The target was an ArnR1-like winged helix-turn-helix domain-containing protein from PVC group bacteria, possibly a single domain of a longer chain.

Target sequence: MKKATTKDELFLIKLYELAVAKGGPEEEIDRYVIGRAIGQNNHGIDTIIKHLAQANFIKKCSDNCIYLTPHGIKLVEYLREERG

Starting antibody Fv: VH: EVQLVESGPALVKPTQTLTLTCSFSGFPLDLNDLAVSWIRQPPGKALEWLALILSRNGKDYITYSSSLKTRLTISKDTSKSQVVLTMTNMDPVDTATYYCARGLKTRGVWLNEFELWGRGTLVTVSS VL: QPVLTQPPSASGTPGQRVTISCSGSSSNFGRYMVSWYQQVPGTAPKLLIYGDNKRLSGVPDRFSGSKSATSASLAISGLQSEDEADYYCAAHGGGLRTSVVFGGGTKLTVL

Structure prediction before any mutation:
């Protein structure tokens, strides 16, 4: 039975997909674009980002942008291998 | 308590192949869920990362130093709970202490920060 | 892969604060993750700081790390005689198959 994907994991996977489409997994993405893509309101996105930044999987940048850290990229690549 | 121990010859002649093993003890080792690197240090000089084997869910992910990749092979021996490094065509400049090290694991992810190190084994390459 | 440049030596007296720098050569150094190791002569290295600024469990809080777009720093406050050692920074990128680069090391002398 496939393990349920958490909101934090879904956010990271979507961030990775959008970043790669833009030019590579380190690319900066608007956090609310990701939120709309996964069905989370702004409050839900802010909570997810707080958790992921505390875990050092993402970093914040200007203008609502975020990007994956090396630890975050490694986690997403694991998740994609497991779900693949 | 988890311990890593490097084993191999103390003396190797130029052109010979070096084989080193990293043994694990102190906990049930899951060779399908591990991250081990080899790092060397010539006497009085800086650390140099050589290779990584990362195993997760029956898949192995192997990376080598770009400058040494043609000379290196890293593998695991699941029957002996060991990680093995082979380095071909040894030269006196390869004289160094060789360490194996295990990555830090946090939130289910093996990181490329080395939490646990063996004591190291000195390999001298001399005619 | 960045080249990591550290000063070859640093010194301080007991009780002082010392900072050891680690400068990256790559324009994307800010996207790399930095760690710091202590090596007492004759022993294996020990991890102090991982994830740019996170202390490993058991490391005294007088050790701290920071990172900018072009450099990283290890700070040691309340310097003690046992802090005399070699200190190495290391950096790595993301992904399942990423390499690690070490700096040249800094010898810290406690006067």

The site centred on the helical stretch from P70 to E82, flanked by A55, N56, F57, the strand residues K59 and Y67, and a loop bearing E26 and E28. Target residues carry no prefix here, while H: and L: mark the binder's heavy and light chains, each numbered sequentially rather than by an antibody scheme. Nothing was measured in a lab: every structure and outcome was computed. Each step mutated the incumbent, the best design up to that point.

Step 1 combined H: L to E at position 54, R to K at 56 and W to V at 110 with L: R to Y at 31. H:L54 and H:R56 had rested against Y78, with H:R56 also salt-bridging E82. H:W110's backbone had hydrogen-bonded to K74, and L:R31 had paired with E28 and leaned on Y67. The predicted verdict on binding was much worse. No reliable pose emerged, and no single mutation could be blamed.

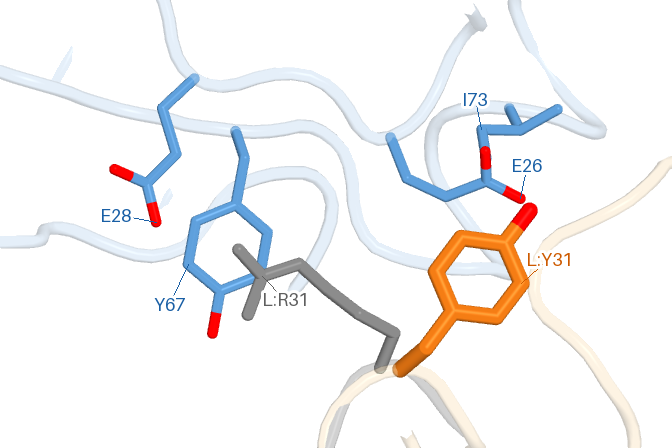
L: R to Y at position 31, overlaid on the earlier pose near E26, E28, Y67 and I73, with the old side chain gray, the new one orange and target residues blue. Each close-up shows one of several predicted models, with close polar atoms joined by dashes; the text goes by what most predictions agree on, which may be fewer bonds.

Step 2 made H: R to S at position 56 alone, replacing the CDR-H2 arginine that met Y78 and E82. Predicted affinity was greatly reduced, and the complex had no dependable geometry. Serine is short and neutral, so it probably could neither cover the ring nor pair with the acid.

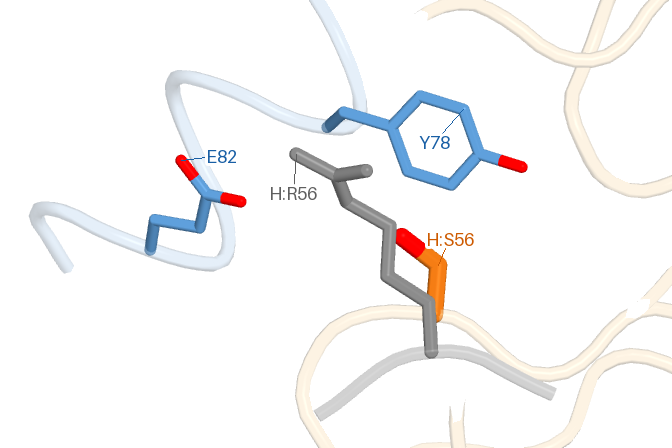
H: R to S at position 56, overlaid on the earlier pose beside Y78 and E82.

Step 3 made L: R to D at position 31, where the CDR-L1 arginine had contacted E28 and Y67. The complex was predicted to form far less readily. The binder found no clear placement, plausibly because an attraction to the acidic loop had become a repulsion.

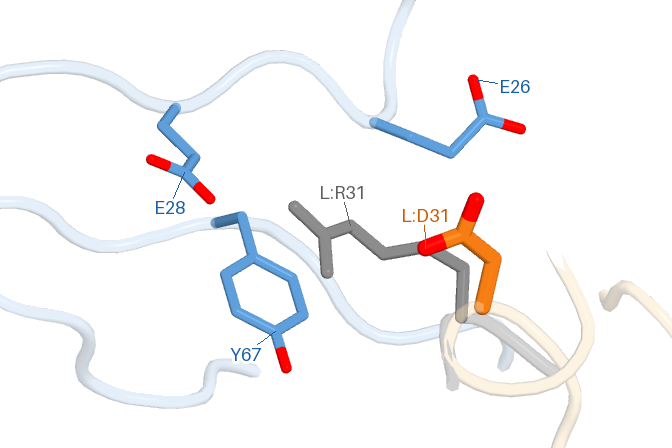
L: R to D at position 31, overlaid on the earlier pose near E26, E28 and Y67.

Step 4 paired H: L to P at position 54 with H: E to D at 113. The leucine had lain against Y78, and the CDR-H3 glutamate had hydrogen-bonded to H71. Binding was expected to be much poorer, and no trustworthy pose remained. Proline may have distorted CDR-H2, or the shorter aspartate may have fallen short of H71.

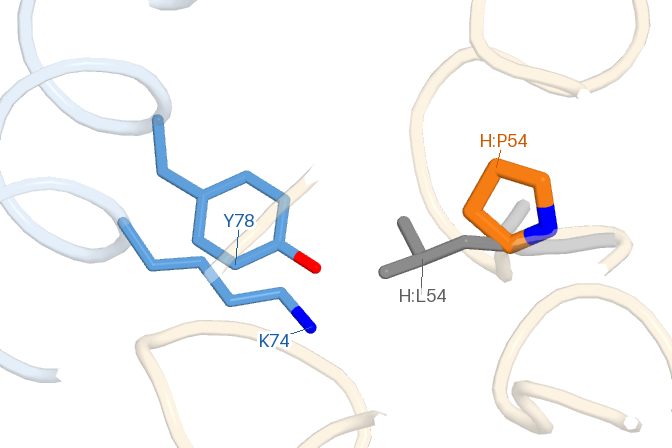
H: L to P at position 54, overlaid on the earlier pose near K74 and Y78.

Step 5 brought together H: R to S at position 56, H: E to N at 113, L: Y to W at 32 and L: G to K at 51. The heavy residues had held Y78, E82 and H71, L:Y32 had grazed P70, and L:G51's backbone had hydrogen-bonded to N56. Modelled binding worsened. The binder adopted a different pose, in which L:K51 formed salt bridges with E26 and E27 and the other new residues made no lasting contact. The new charge pairs apparently did not make up for the original arrangement.

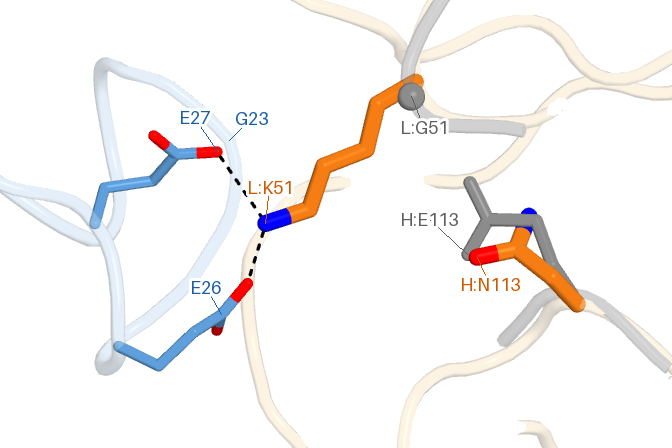
L: G to K at position 51 and H: E to N at 113, with the old binder overlaid on the new pose near G23, E26 and E27.

Step 6 made H: R to G at position 107, removing a CDR-H3 side chain that had lain across A55 and F57. Computed affinity was reduced. Glycine only brushed F57, and the light chain's contacts shifted: L:R31 traded E28 and Y67 for E26, and L:M33 left T69. New packing of H:Y61 on Y78 and L:L96 on E81 did not compensate. The arginine's long stem had probably served as a nonpolar cover, and glycine may also have loosened the loop.

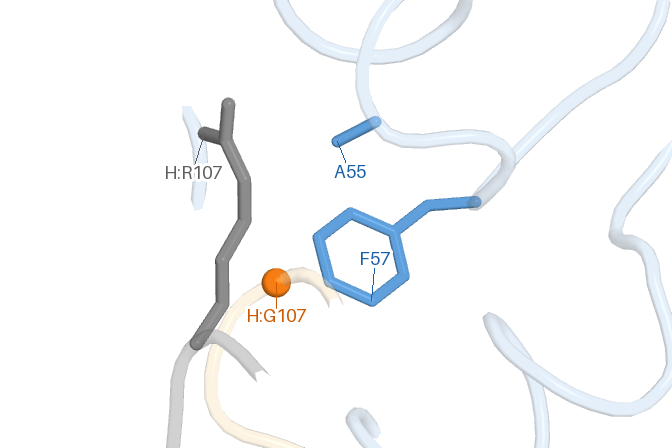
H: R to G at position 107, beside A55 and F57.

Step 7 returned to the partner of Y78 and E82 with H: R to D at position 56. The complex was expected to form much less readily, and no pose was convincing. Like serine, aspartate lacked arginine's reach and positive charge, and it would also have set one acid against another.

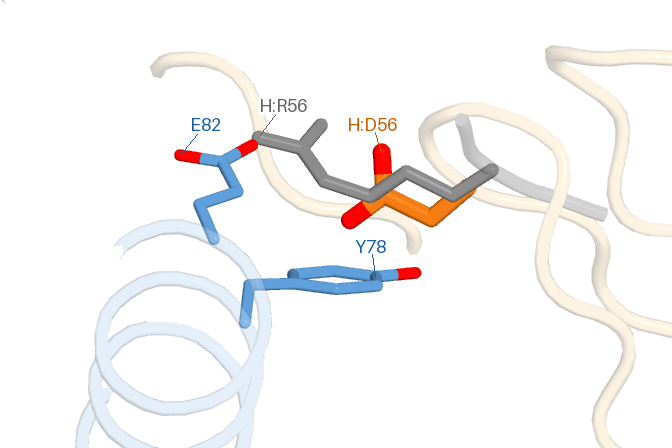
H: R to D at position 56, overlaid on the earlier pose beside Y78 and E82.

Step 8 joined H: T to I at position 106 with L: Y to R at 32. The threonine had made no consistent target contact, and the tyrosine had only skimmed P70. Binding was predicted to be better, and this variant became the incumbent. H:I106 stayed off the target and L:R32 still just grazed P70. L:R31 gained a hydrogen bond to the E26 backbone, while H:L54 left Y78 and H:K59 lost its salt bridge to E81. These contacts did not clearly explain the gain.

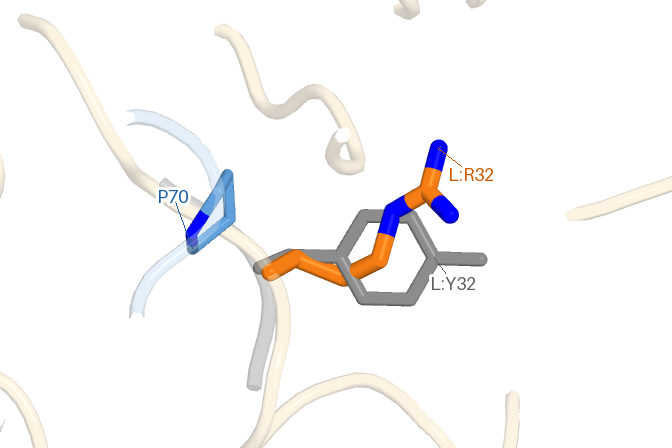
L: Y to R at position 32, beside P70.

Step 9 made H: Y to K at position 61, where the tyrosine had packed against E81 and hydrogen-bonded to it. Predicted binding held about steady, and the incumbent was kept. The lysine left E81 and only brushed E77. Either the tyrosine's contacts mattered little, or a positive charge near these acids offset their loss.

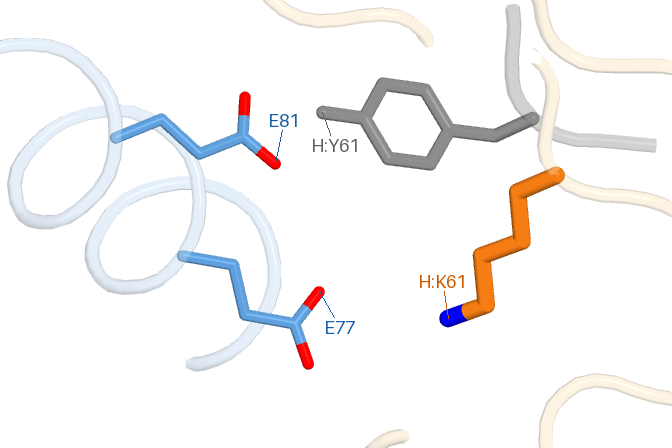
H: Y to K at position 61, near E77 and E81.

Step 10 made L: D to E at position 52, a CDR-L2 residue salt-bridged to the target's K59. Modelled affinity improved, and the mutation was carried forward. Glutamate kept the same salt bridge, so its extra methylene may simply have let the charges meet with less strain.

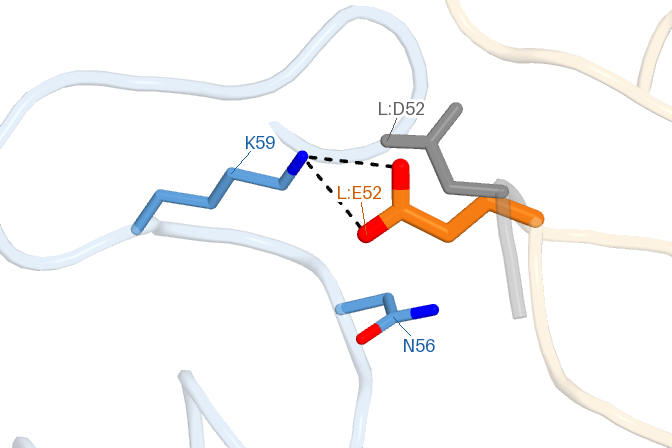
L: D to E at position 52, near N56 and K59.

Step 11 combined H: Y to S at position 61 with L: R to K at 31, G to R at 51 and G to R at 95. H:Y61 had engaged E81, and L:R31 had held E26, E28 and Y67. L:G51 had bonded to N56 through its backbone, and L:G95 had lain lightly against P70, I73, K74 and E77. The complex was predicted to form far less readily, with no credible pose. Arginines may have crowded the spaces left by the glycines, or lysine may have failed to reproduce L:R31's contacts.

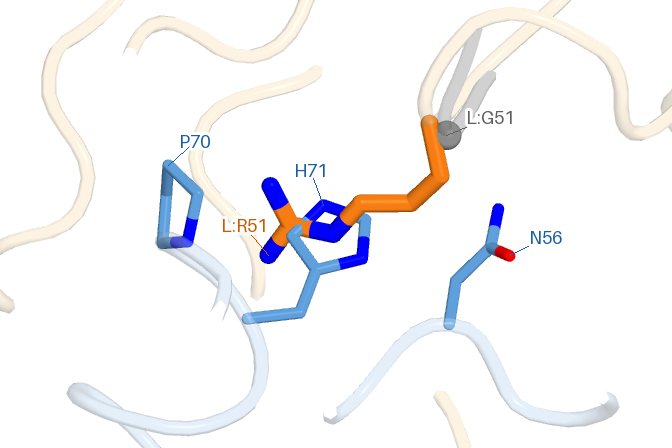
L: G to R at position 51, overlaid on the earlier pose near N56, P70 and H71.

Step 12 made H: N to D at position 112 and F to L at 114, with L: G to A at 51 and L to P at 56. H:N112 had hydrogen-bonded to K74 and L:G51 to N56, while the other two had no regular target contact. Binding was expected to be better, and all four mutations entered the incumbent. H:D112 packed against K74 and formed a salt bridge with it, L:A51 lightly touched N56 and H71, and H:L114 and L:P56 stayed clear. H:N57 picked up contacts with E82 and H:K59 with the E81 backbone, while H:R56 and H:Y61 lost polar links to E81 and H:V109 left K74. The new charge pair was a plausible cause, though it was never tested alone.

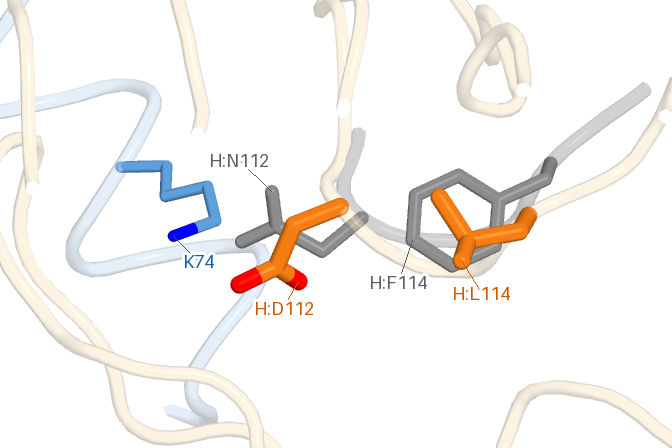
H: N to D at position 112 and F to L at 114, with the target's K74.

Step 13 paired L: M to K at position 33 with L: L to F at 96. The methionine had covered P70 and H71. The CDR-L3 leucine had nestled among K74, E77 and Y78, its backbone bonded to E77. Computed binding worsened sharply, and no pose could be trusted. A charge on a nonpolar contact or a rigid ring in a leucine-sized space could each have been responsible.

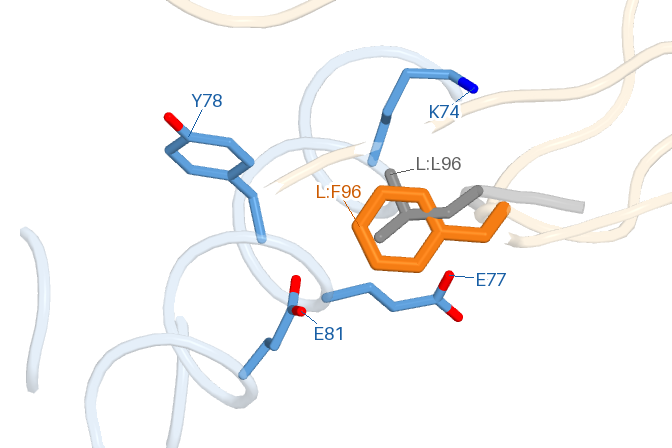
L: L to F at position 96, near K74, E77, Y78 and E81.

Step 14 made H: V to D at position 109 and D to E at 112. The valine had sat against F57, L75 and Y78, and the aspartate had paired with K74. Predicted affinity fell steeply. H:E112 kept the salt bridge, but H:D109 made no stable contact, H:R107 came off A55 and F57, and H:W110's backbone bond moved from Y78 to K74. The cost of placing a carboxylate in a hydrophobic patch seemed the likelier cause, although neither mutation was isolated.

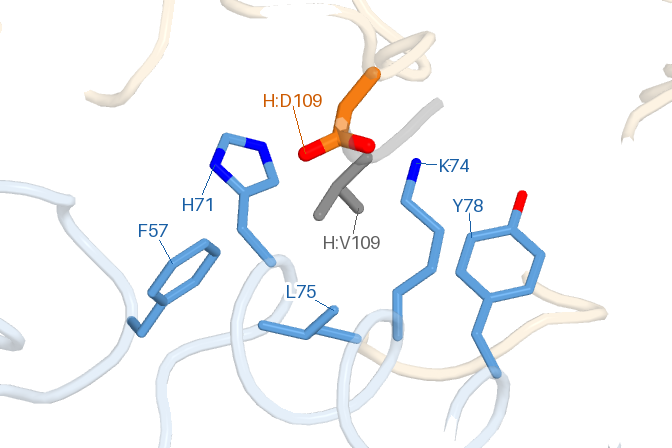
H: V to D at position 109, near F57, H71, K74, L75 and Y78.

Step 15 combined H: R to N at position 56 with L: G to D at 94. The arginine had contacted Y78 and E82, and the glycine had skirted P70, I73 and K74. The complex was expected to form much less readily and had no settled pose. This fitted the earlier losses of H:R56, though the added aspartate may have contributed.

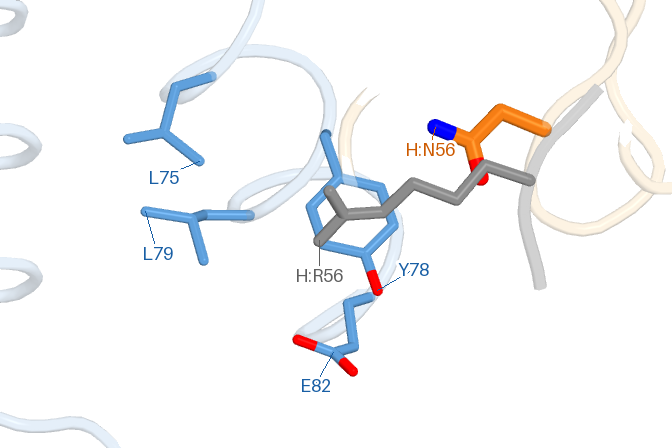
H: R to N at position 56, overlaid on the earlier pose near L75, Y78, L79 and E82.

Step 16 made H: D to E at position 112 and E to K at 113, the residues facing K74 and H71. Binding was predicted to be far poorer, without a reliable pose. Since H:E112 had still reached K74 in step 14, suspicion fell on H:K113, which could not accept a hydrogen bond from H71 and brought positive charge near K74. The longer acid was not cleared, however, as both variants carrying it fared badly.

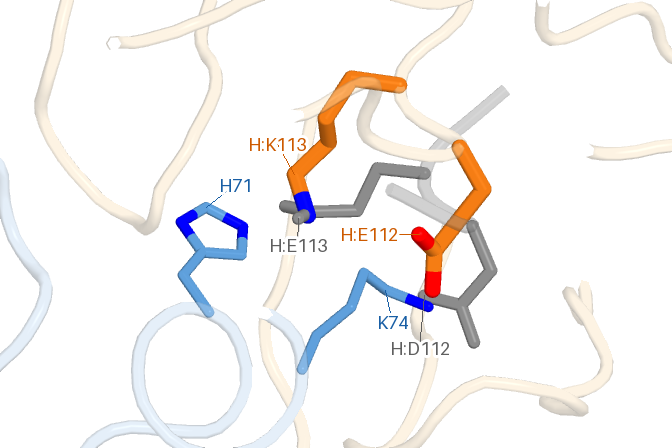
H: D to E at position 112 and E to K at 113, overlaid on the earlier pose near H71 and K74.

The best design was the incumbent from step 12, which had a confidently modelled interface and was predicted to bind far better than the start. It carried H:I106, H:D112, H:L114, L:R32, L:A51, L:E52 and L:P56.

Final sequence: VH: EVQLVESGPALVKPTQTLTLTCSFSGFPLDLNDLAVSWIRQPPGKALEWLALILSRNGKDYITYSSSLKTRLTISKDTSKSQVVLTMTNMDPVDTATYYCARGLKIRGVWLDELELWGRGTLVTVSS VL: QPVLTQPPSASGTPGQRVTISCSGSSSNFGRRMVSWYQQVPGTAPKLLIYAENKRPSGVPDRFSGSKSATSASLAISGLQSEDEADYYCAAHGGGLRTSVVFGGGTKLTVL

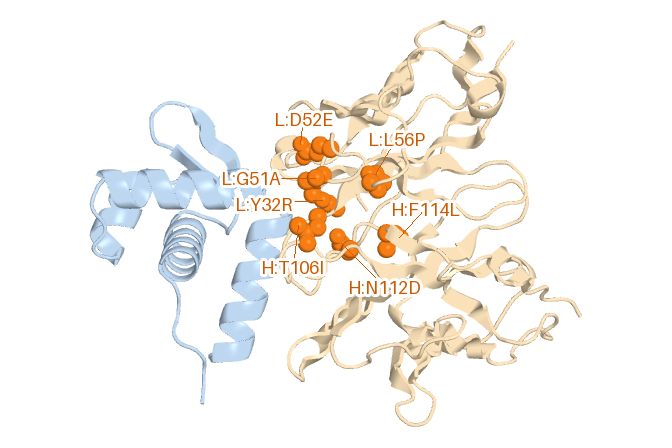
The final complex, with the target pale blue, the binder pale orange and side chains that differ from the start as orange spheres.

Overall, the predictions favored nonpolar contact at the centre of the site and matched charges around it. The clearest single-mutation evidence supported arginine at H:56 for Y78 and E82, arginine at L:31 for the acidic loop and Y67, a long side chain at H:107 over A55 and F57, and glutamate at L:52 for K59. Combined mutations suggested aspartate at H:112 for K74, glutamate at H:113 for H71, and uncharged, aliphatic side chains at H:109 against F57, L75 and Y78, at L:33 against P70 and H71, and at L:96 against K74, E77 and Y78. H:61 tolerated lysine. The predictions argued against shortening those arginines or facing E28 or E82 with an acid and, less certainly, against charging the nonpolar contacts or putting large or charged residues at L:51, L:94 and L:95.